# Mutations in a minibinder against a DUF835 domain-containing protein

The target is a DUF835 domain-containing protein.

Target sequence: MDFELHPAVSLKAGTFNLLIAPESMLAGALKDHLELQRYKMLYVCGNYSRILTGLDRRFRNLEVRRAFTAFQLLTVLEEAGQTIVLVEHDPTLYEDLMEMADYVARALKDAAARSLVLLYSPASDPFLEEMARLADRAFFFSQPPQARRPGKSRRTTTGQSTLEAF

Starting binder sequence: SISEAFYEFMEEMLELYREVREAEDEELERMFEELLREFREDARELRRRRRGRGDGSEEKEEFFEKWRERVREFLEEVKERQ

Computed backbone of the complex, before any changes:
């Protein structure tokens, strides 16, 4: 199962995907793709919940879980059975340990065997750079298009790509 | 290795977390939260001490081994109280 979240963002079932983009872009993309509302979706957030208010209330198959520690996050990922798992990146969970970020990335990759997994952040950080090494695909936007220019993406051997949003 | 020591620590900590969650005991939850706070503080102190020294792999490995033992002791206490 493939679907296009944005002209430059194509997601595939059974993959771990990283998206770095302004929250308005993700919120708009979710609003424009009502077909996603048919799938069971899990949204996981930690101390930050940037996109919950932008989620369409018509997402009737949406479950929301909060994780305030890496251990809670890992447990949520282990128990997840939804078709789509959207995780909002919260680096405060990693206790300043790259080992923890790597462990979480491996758990995201493992969860992707059962789900379409999307790790979302509005900005990059050193933890995300490390976690991106395990992502099947990575999409980067610096800001939303103002003139409806599609971003550019190219698949890499690891599934990483760089997008120009303007 | 650091990776092996860290993964062994994580396995024990995840088991402890699950046992505390299943116990549904507010005192155990508070004790676990205090353990995490102590771990966080110790981890920050370890990182602060190693800044600018360049050789810390054995110290980090010993750190995770020490914390794995501390976690194991707590896990045994949780299991005995059930």
């Amino acid at each position: 199962m493939d679907f296009e979240l944005h002209p430059a963002v194509s997601l595939k079932a059974g993959t771990f995907n990283l998206l770095i983009a302004p929250e308005s872009m993700l919120a708009g993309a979710l609003k424009d793709h009502l077909e996603l509302q048919r799938y069971k979706m899990l949204y996981v957030c930690g101390n930050y919940s940037r996109i919950l208010t932008g989620l369409d209330r018509r997402f009737r198959n949406l479950e929301v879980r909060r994780a305030f520690t890496a251990f809670q996050l890992l447990t949520v990922l282990e128990e997840a059975g939804q078709t789509i798992v959207l995780v909002e990146h919260d680096p405060t969970l990693y206790e300043d340990l790259m080992e923890m970020a790597d462990y979480v990335a491996r758990a995201l990759k493992d969860a992707a065997a059962r789900s379409l997994v999307l790790l979302y952040s509005p900005a990059s950080d050193p933890f995300l750079e490390e976690m991106a090494r395990l992502a099947d695909r990575a999409f980067f936007f610096s800001q939303p298009p103002q003139a409806r220019r599609p971003g550019k993406s190219r698949r890499t051997t690891t599934g990483q790509s760089t997008l120009e949003a303007f | 290795s650091i990776s092996e020591a860290f993964y062994e620590f994580m396995e024990e900590m995840l088991e402890l977390y699950r046992e505390v969650r299943e116990a549904e005991d507010e005192e155990l939850e508070r004790m676990f939260e205090e353990l995490l706070r102590e771990f966080r503080e110790d981890a920050r102190e370890l990182r602060r001490r190693r800044r600018g020294r360049g050789d810390g792999s054995e110290e980090k490995e010993e750190f995770f081994e020490k914390w794995r033992e501390r976690v194991r002791e707590f896990l045994e206490e949780v299991k005995e109280r059930q």

All structures described here, and all gains, losses and neutral effects, are computed rather than measured.

## F6M+R18Y+R40I

With F6M+R18Y+R40I in place, the target is predicted to be engaged far worse than by the starting design, which remains the running best. Binder M6 keeps the phenylalanine's contacts with target E99 and Y103 but loses M100. Y18 trades a salt bridge to target E78 for packing and a hydrogen bond to E79, while I40 gives up the bridge to target E95. Lost nonpolar contact and lost charge pairing may both contribute.

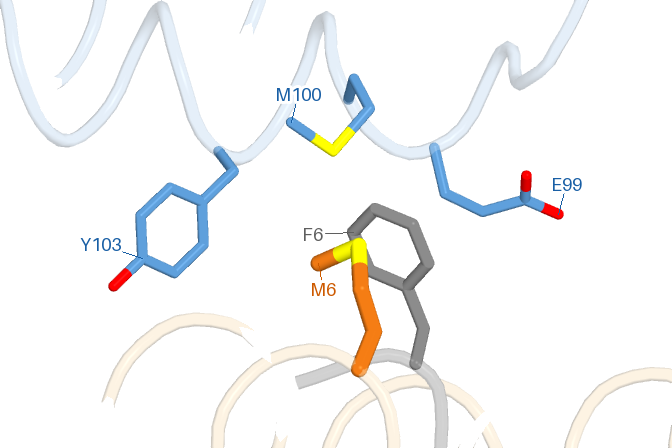
Binder F6M beside target E99, M100 and Y103, with the old side chain gray, the new one orange and target residues blue. Each close-up shows one of several predicted models, with close polar atoms joined by dashes; the text follows the consensus of the predictions, so the two can differ.

## R21K+F39Y

Following R21K+F39Y, the binder is expected to bind far less tightly. In the running best, R21 pairs with target E79 and F39 rests against target L97. The candidate cannot be placed reliably, so its contacts are unknown. Lysine preserves the charge, whereas tyrosine adds a hydroxyl that may suit a nonpolar neighbor poorly.

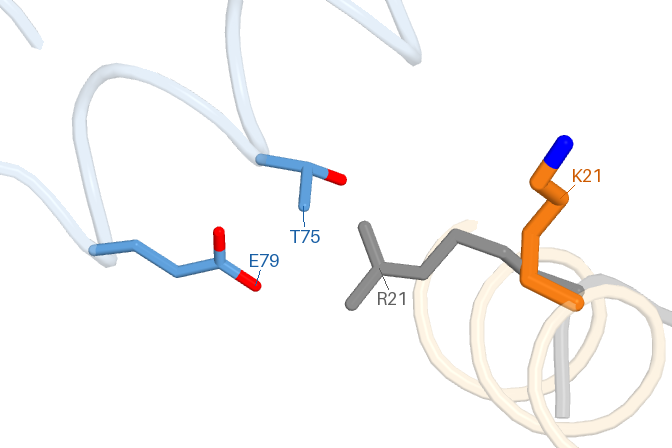
Binder R21K with target T75 and E79.

## F6Y+M13F+R44Y

For F6Y+M13F+R44Y, the takeaway is that predicted binding deteriorates sharply. Binder F6 originally lies against target E99, M100 and Y103, M13 touches target F71, and R44 pairs with target D96. No dependable complex emerges, although crowding at positions 6 and 13 and the missing positive charge are plausible causes.

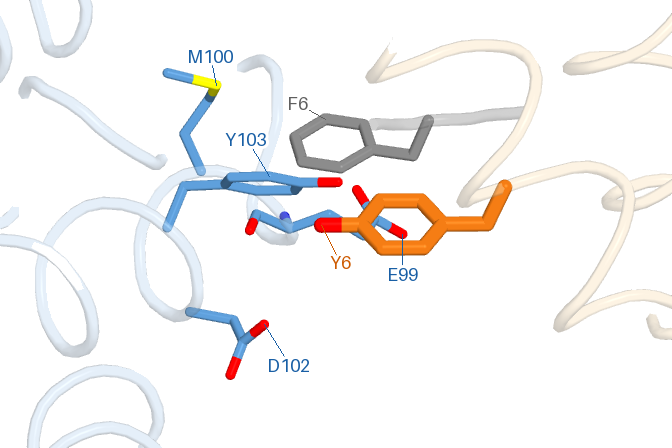
Binder F6Y with target E99, M100, D102 and Y103.

## M10I+Y17M+F39Y

The computed verdict on M10I+Y17M+F39Y is strongly unfavorable. Before mutation, binder M10 sits among target F71, M100 and Y103, Y17 covers target F71, Q72 and T75, and F39 meets target L97. The new arrangement is uncertain, but branched isoleucine may fit poorly where flexible methionine reaches between aromatic rings.

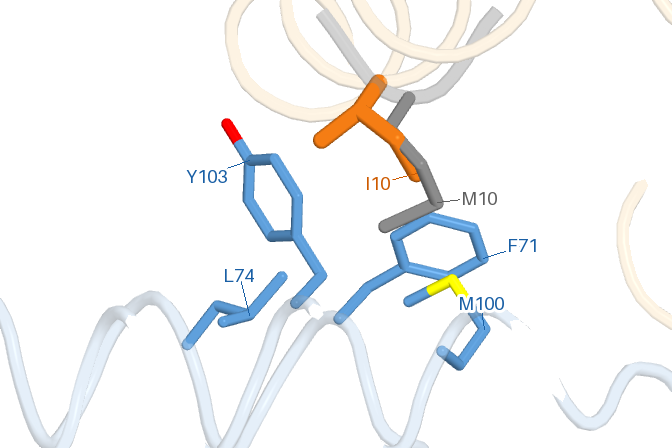
Binder M10I with target F71, L74, M100 and Y103.

## L14V+Y17I

The predicted effect of L14V+Y17I is that binding gets neither stronger nor weaker, and the pair is not carried forward. Binder V14 retains target Y103 but loses F71 and L74, while I17 retains target F71 but loses Q72 and T75. New contacts elsewhere, including binder F39 against target F71, may compensate for the smaller side chains.

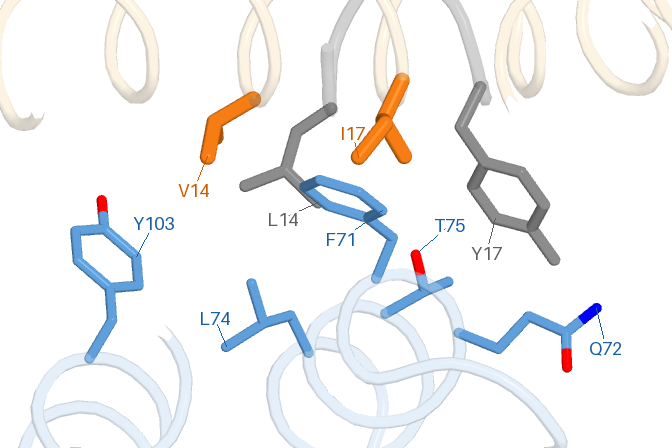
Binder L14V+Y17I with target F71, Q72, L74, T75 and Y103.

## Y17N+F64W

With Y17N+F64W in place, modelled engagement is far poorer than for the running best. Binder N17 replaces the tyrosine's broad packing with a hydrogen bond to target T75, while W64 contacts target L97 as the phenylalanine does. A small polar residue may cover target F71 inadequately, though the bulkier tryptophan could also be responsible.

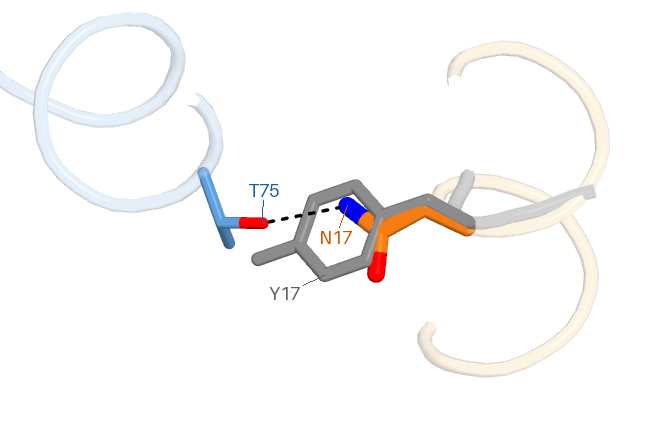
Binder Y17N near target T75, with the old binder superimposed on the new pose.

## F6M+L14Y

Following F6M+L14Y, the binder is predicted to hold the target much less tightly. Binder F6 and L14 both originally touch target Y103, with L14 also reaching target F71 and L74. Tyrosine may be too large for that space, but the candidate yields no trustworthy geometry to support this inference.

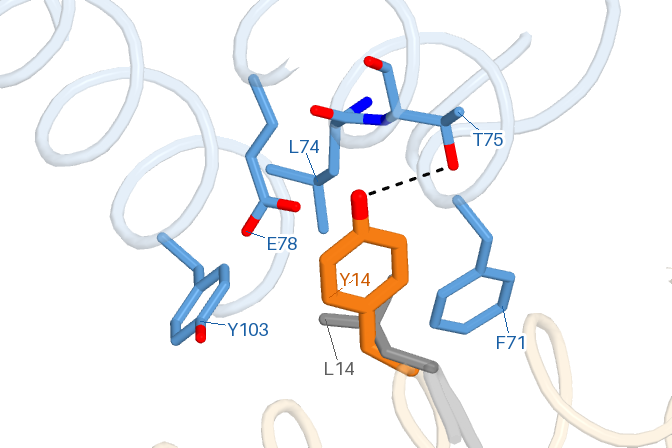
Binder L14Y with target F71, L74, T75, E78 and Y103.

## R21E+R50G+S57D

The upshot of R21E+R50G+S57D is that computed binding holds roughly steady, leaving the running best unchanged. Binder E21 loses the arginine's salt bridge to target E79, and positions 50 and 57 have no persistent target contact before or after. The bridge therefore appears dispensable in this setting.

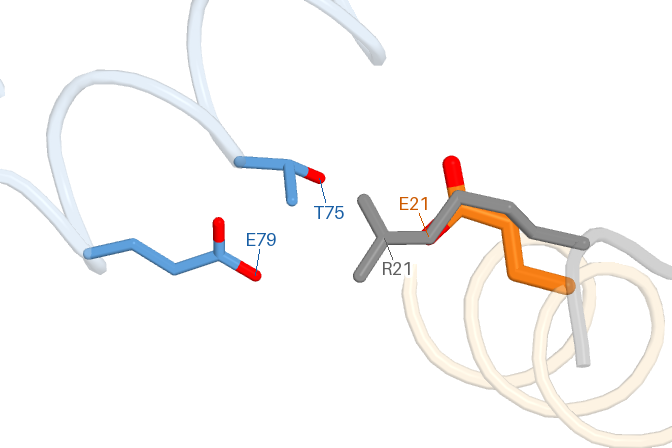
Binder R21E with target T75 and E79.

## R21P+F39R

For R21P+F39R, the modelled binding verdict is heavily unfavorable. Binder P21 loses contact with target E79. R39 exchanges packing against target L97 for a salt bridge to E95, while binder R40 loses its own bridge to that residue. Proline may disturb the first helix, and arginine may be a poor substitute in a hydrophobic position.

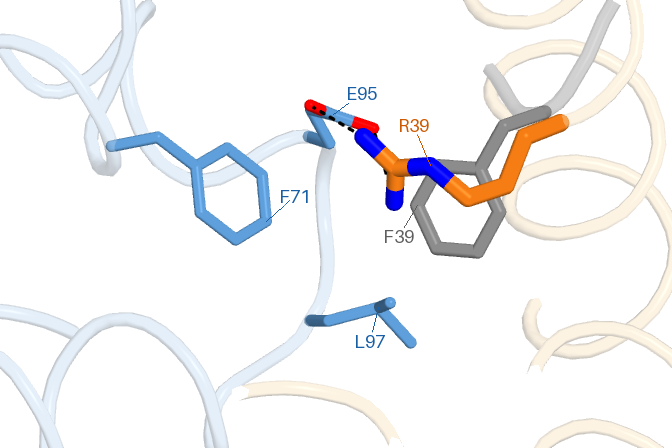
Binder F39R with target F71, E95 and L97.

## Y17N+R21E+R40L

The expected effect of Y17N+R21E+R40L is weaker binding. Binder N17 again trades packing for a hydrogen bond to target T75. E21 now places a negative charge near target E79, the arginine's former partner, and L40 loses the bridge to target E95 and only grazes T69. Removing positive charge opposite this acidic surface plausibly contributes.

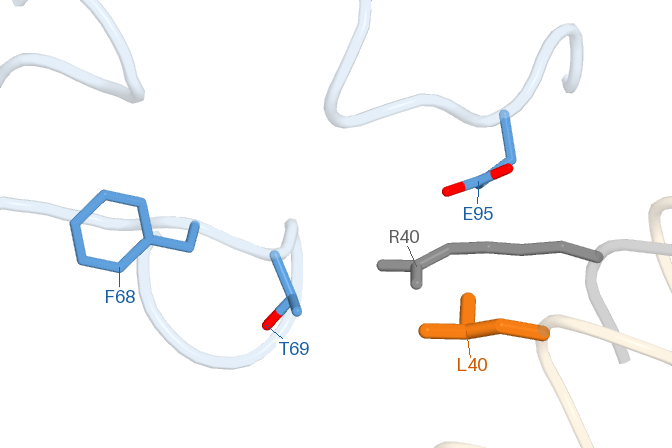
Binder R40L with target F68, T69 and E95.

## M10I+Y17H

With M10I+Y17H, the binder is predicted to engage the target far worse than the running best does. Both original side chains lie against target F71, and their replacements cannot be located with confidence. Branching at position 10 and a smaller polar ring at 17 could each disrupt that packing.

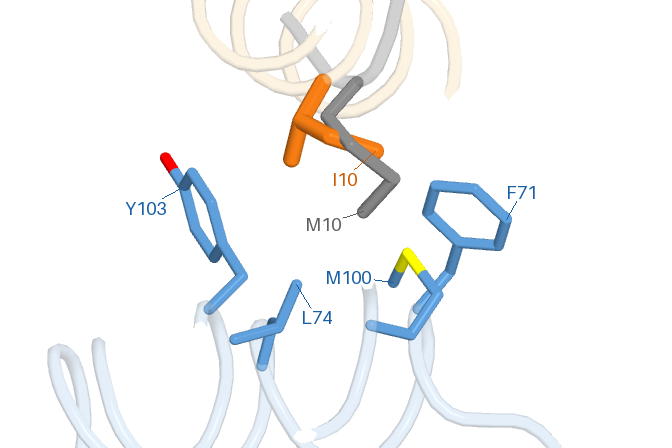
Binder M10I beside target F71, L74, M100 and Y103.

## F6L+R18Y

After F6L+R18Y, the binder's computed grip is much looser. The mutations remove the binder ring that meets target E99, M100 and Y103, along with the charge that pairs with target E78. No reliable binding arrangement is found, so the contacts cannot show which loss matters.

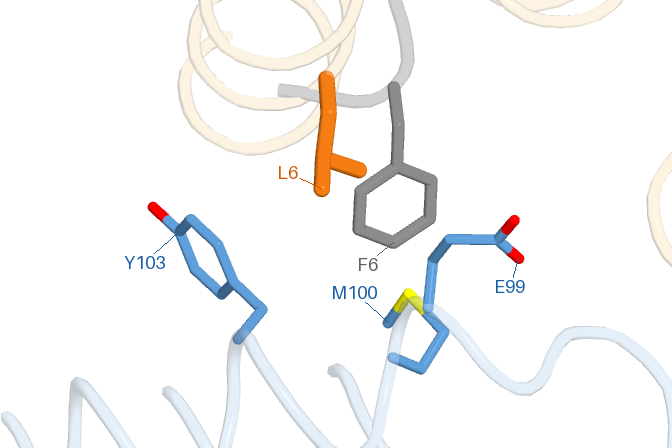
Binder F6L with target E99, M100 and Y103.

## M10I+R21N

The takeaway for M10I+R21N is that predicted binding deteriorates greatly, with no well-defined complex. The candidate replaces the methionine lodged against target F71, M100 and Y103 and the arginine paired with target E79. Because an earlier candidate tolerates losing that pair, suspicion falls on M10I, although it is not tested alone.

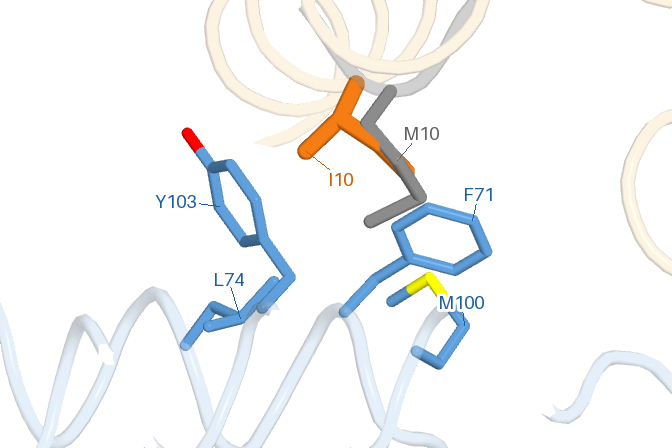
Binder M10I near target F71, L74, M100 and Y103.

## F6I+R21Y

On F6I+R21Y, the computed binding verdict is unfavorable. Binder I6 keeps target E99 but no longer reaches M100 or Y103, and Y21 offers no lasting contact in place of the bridge to target E79. Isoleucine seems too short to span the surface that phenylalanine covers.

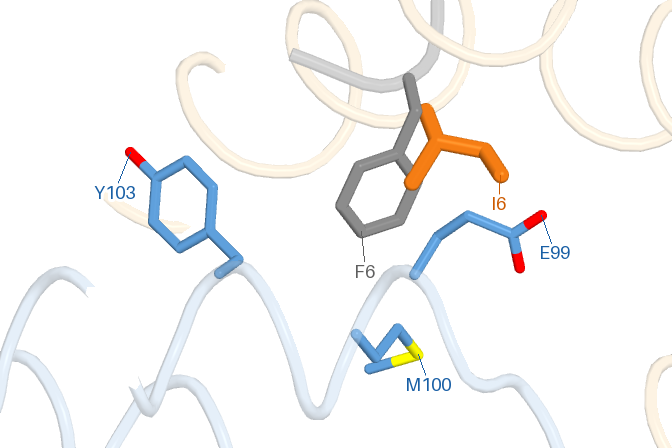
Binder F6I with target E99, M100 and Y103.

## R18K+L36V

The predicted effect of R18K+L36V is stronger binding, and this candidate becomes the running best. Binder K18 loses the bridge to target E78, while V36 keeps target F71 but releases T69. Elsewhere, binder F9 gains contact with target F71 and binder R44 forms a bridge to target E95. The smaller valine may let the helices settle differently around target F71, but neither mutation can be credited individually.

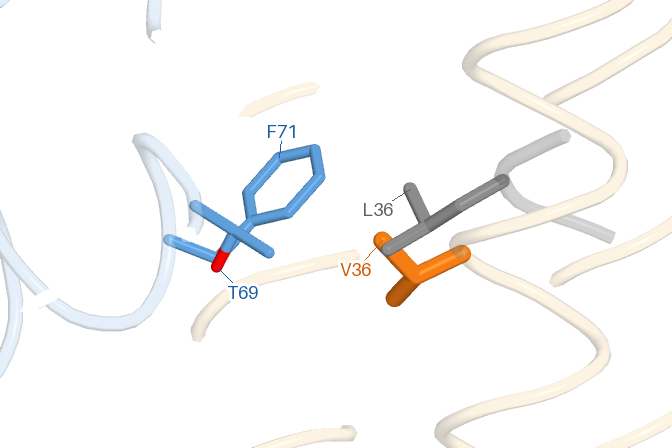
Binder L36V with target T69 and F71.

## Y17L+F39L+L46I

With Y17L+F39L+L46I added, the target is predicted to be engaged better than by the running best, and these mutations are also kept. Binder L17 only brushes target F71 and T75, where tyrosine packs against both and Q72. L39 preserves the contact with target F71 that F39 makes in the running best, and position 46 still makes no stable target contact. Binder R21 gains packing against target T75 and E79 and a bridge to E78, perhaps using room vacated by the tyrosine, while binder L14 loses target F71 and L74.

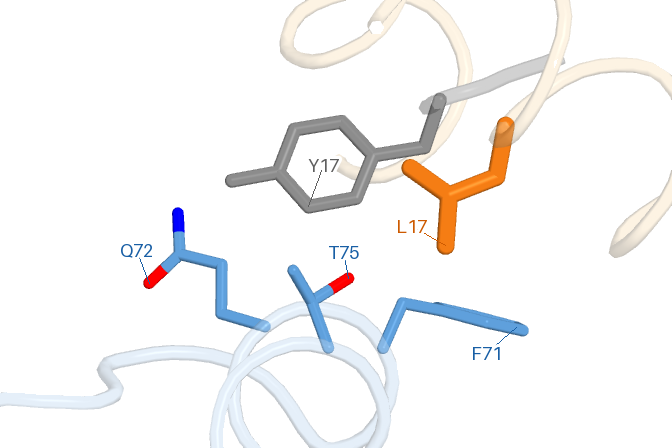
Binder Y17L with target F71, Q72 and T75.

## Y17L+R18K+L36V+F39L+L46I

The best design overall combines these mutations. It is predicted to bind far better than the starting design, and its interface is modelled with confidence.

Final binder sequence: SISEAFYEFMEEMLELLKEVREAEDEELERMFEELVRELREDAREIRRRRRGRGDGSEEKEEFFEKWRERVREFLEEVKERQ

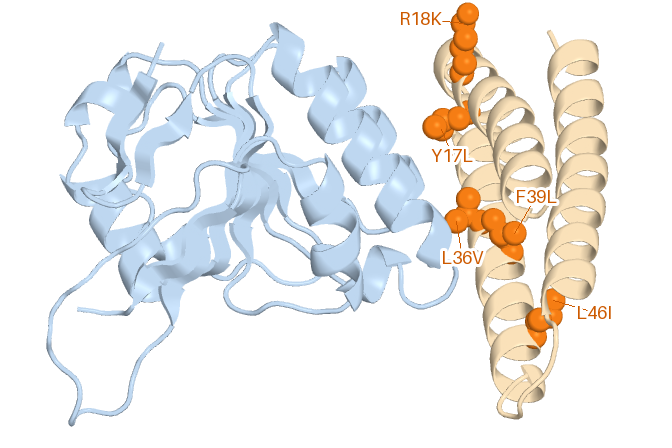
The whole final complex, with the target pale blue, the binder pale orange and side chains that differ from the start as orange spheres.

The predictions favor a hydrophobic center in which binder F9, M10, M13, V36 and L39 surround target F71. Binder F6, Y7, M10 and L14 cover target Y103, with Y7 also hydrogen bonding to target R106, and binder F64 meets target L97. Phenylalanine at 6 and methionine at 10 appear worth preserving, since every candidate replacing either fares worse, though always alongside other mutations. Modest aliphatic side chains suit binder positions 17, 36 and 39.

Around that center, the models favor positive side chains facing the target's acidic residues: binder R21 opposite target E78 and E79, binder R40, R44 and R47 around target D96, and binder K60 opposite target E99. Not every salt bridge is needed, as the best design makes none from position 18. The combinations tested argue against isoleucine at binder position 10, asparagine or histidine at 17, proline at 21, tyrosine or arginine at 39, and uncharged replacements at 40 or 44.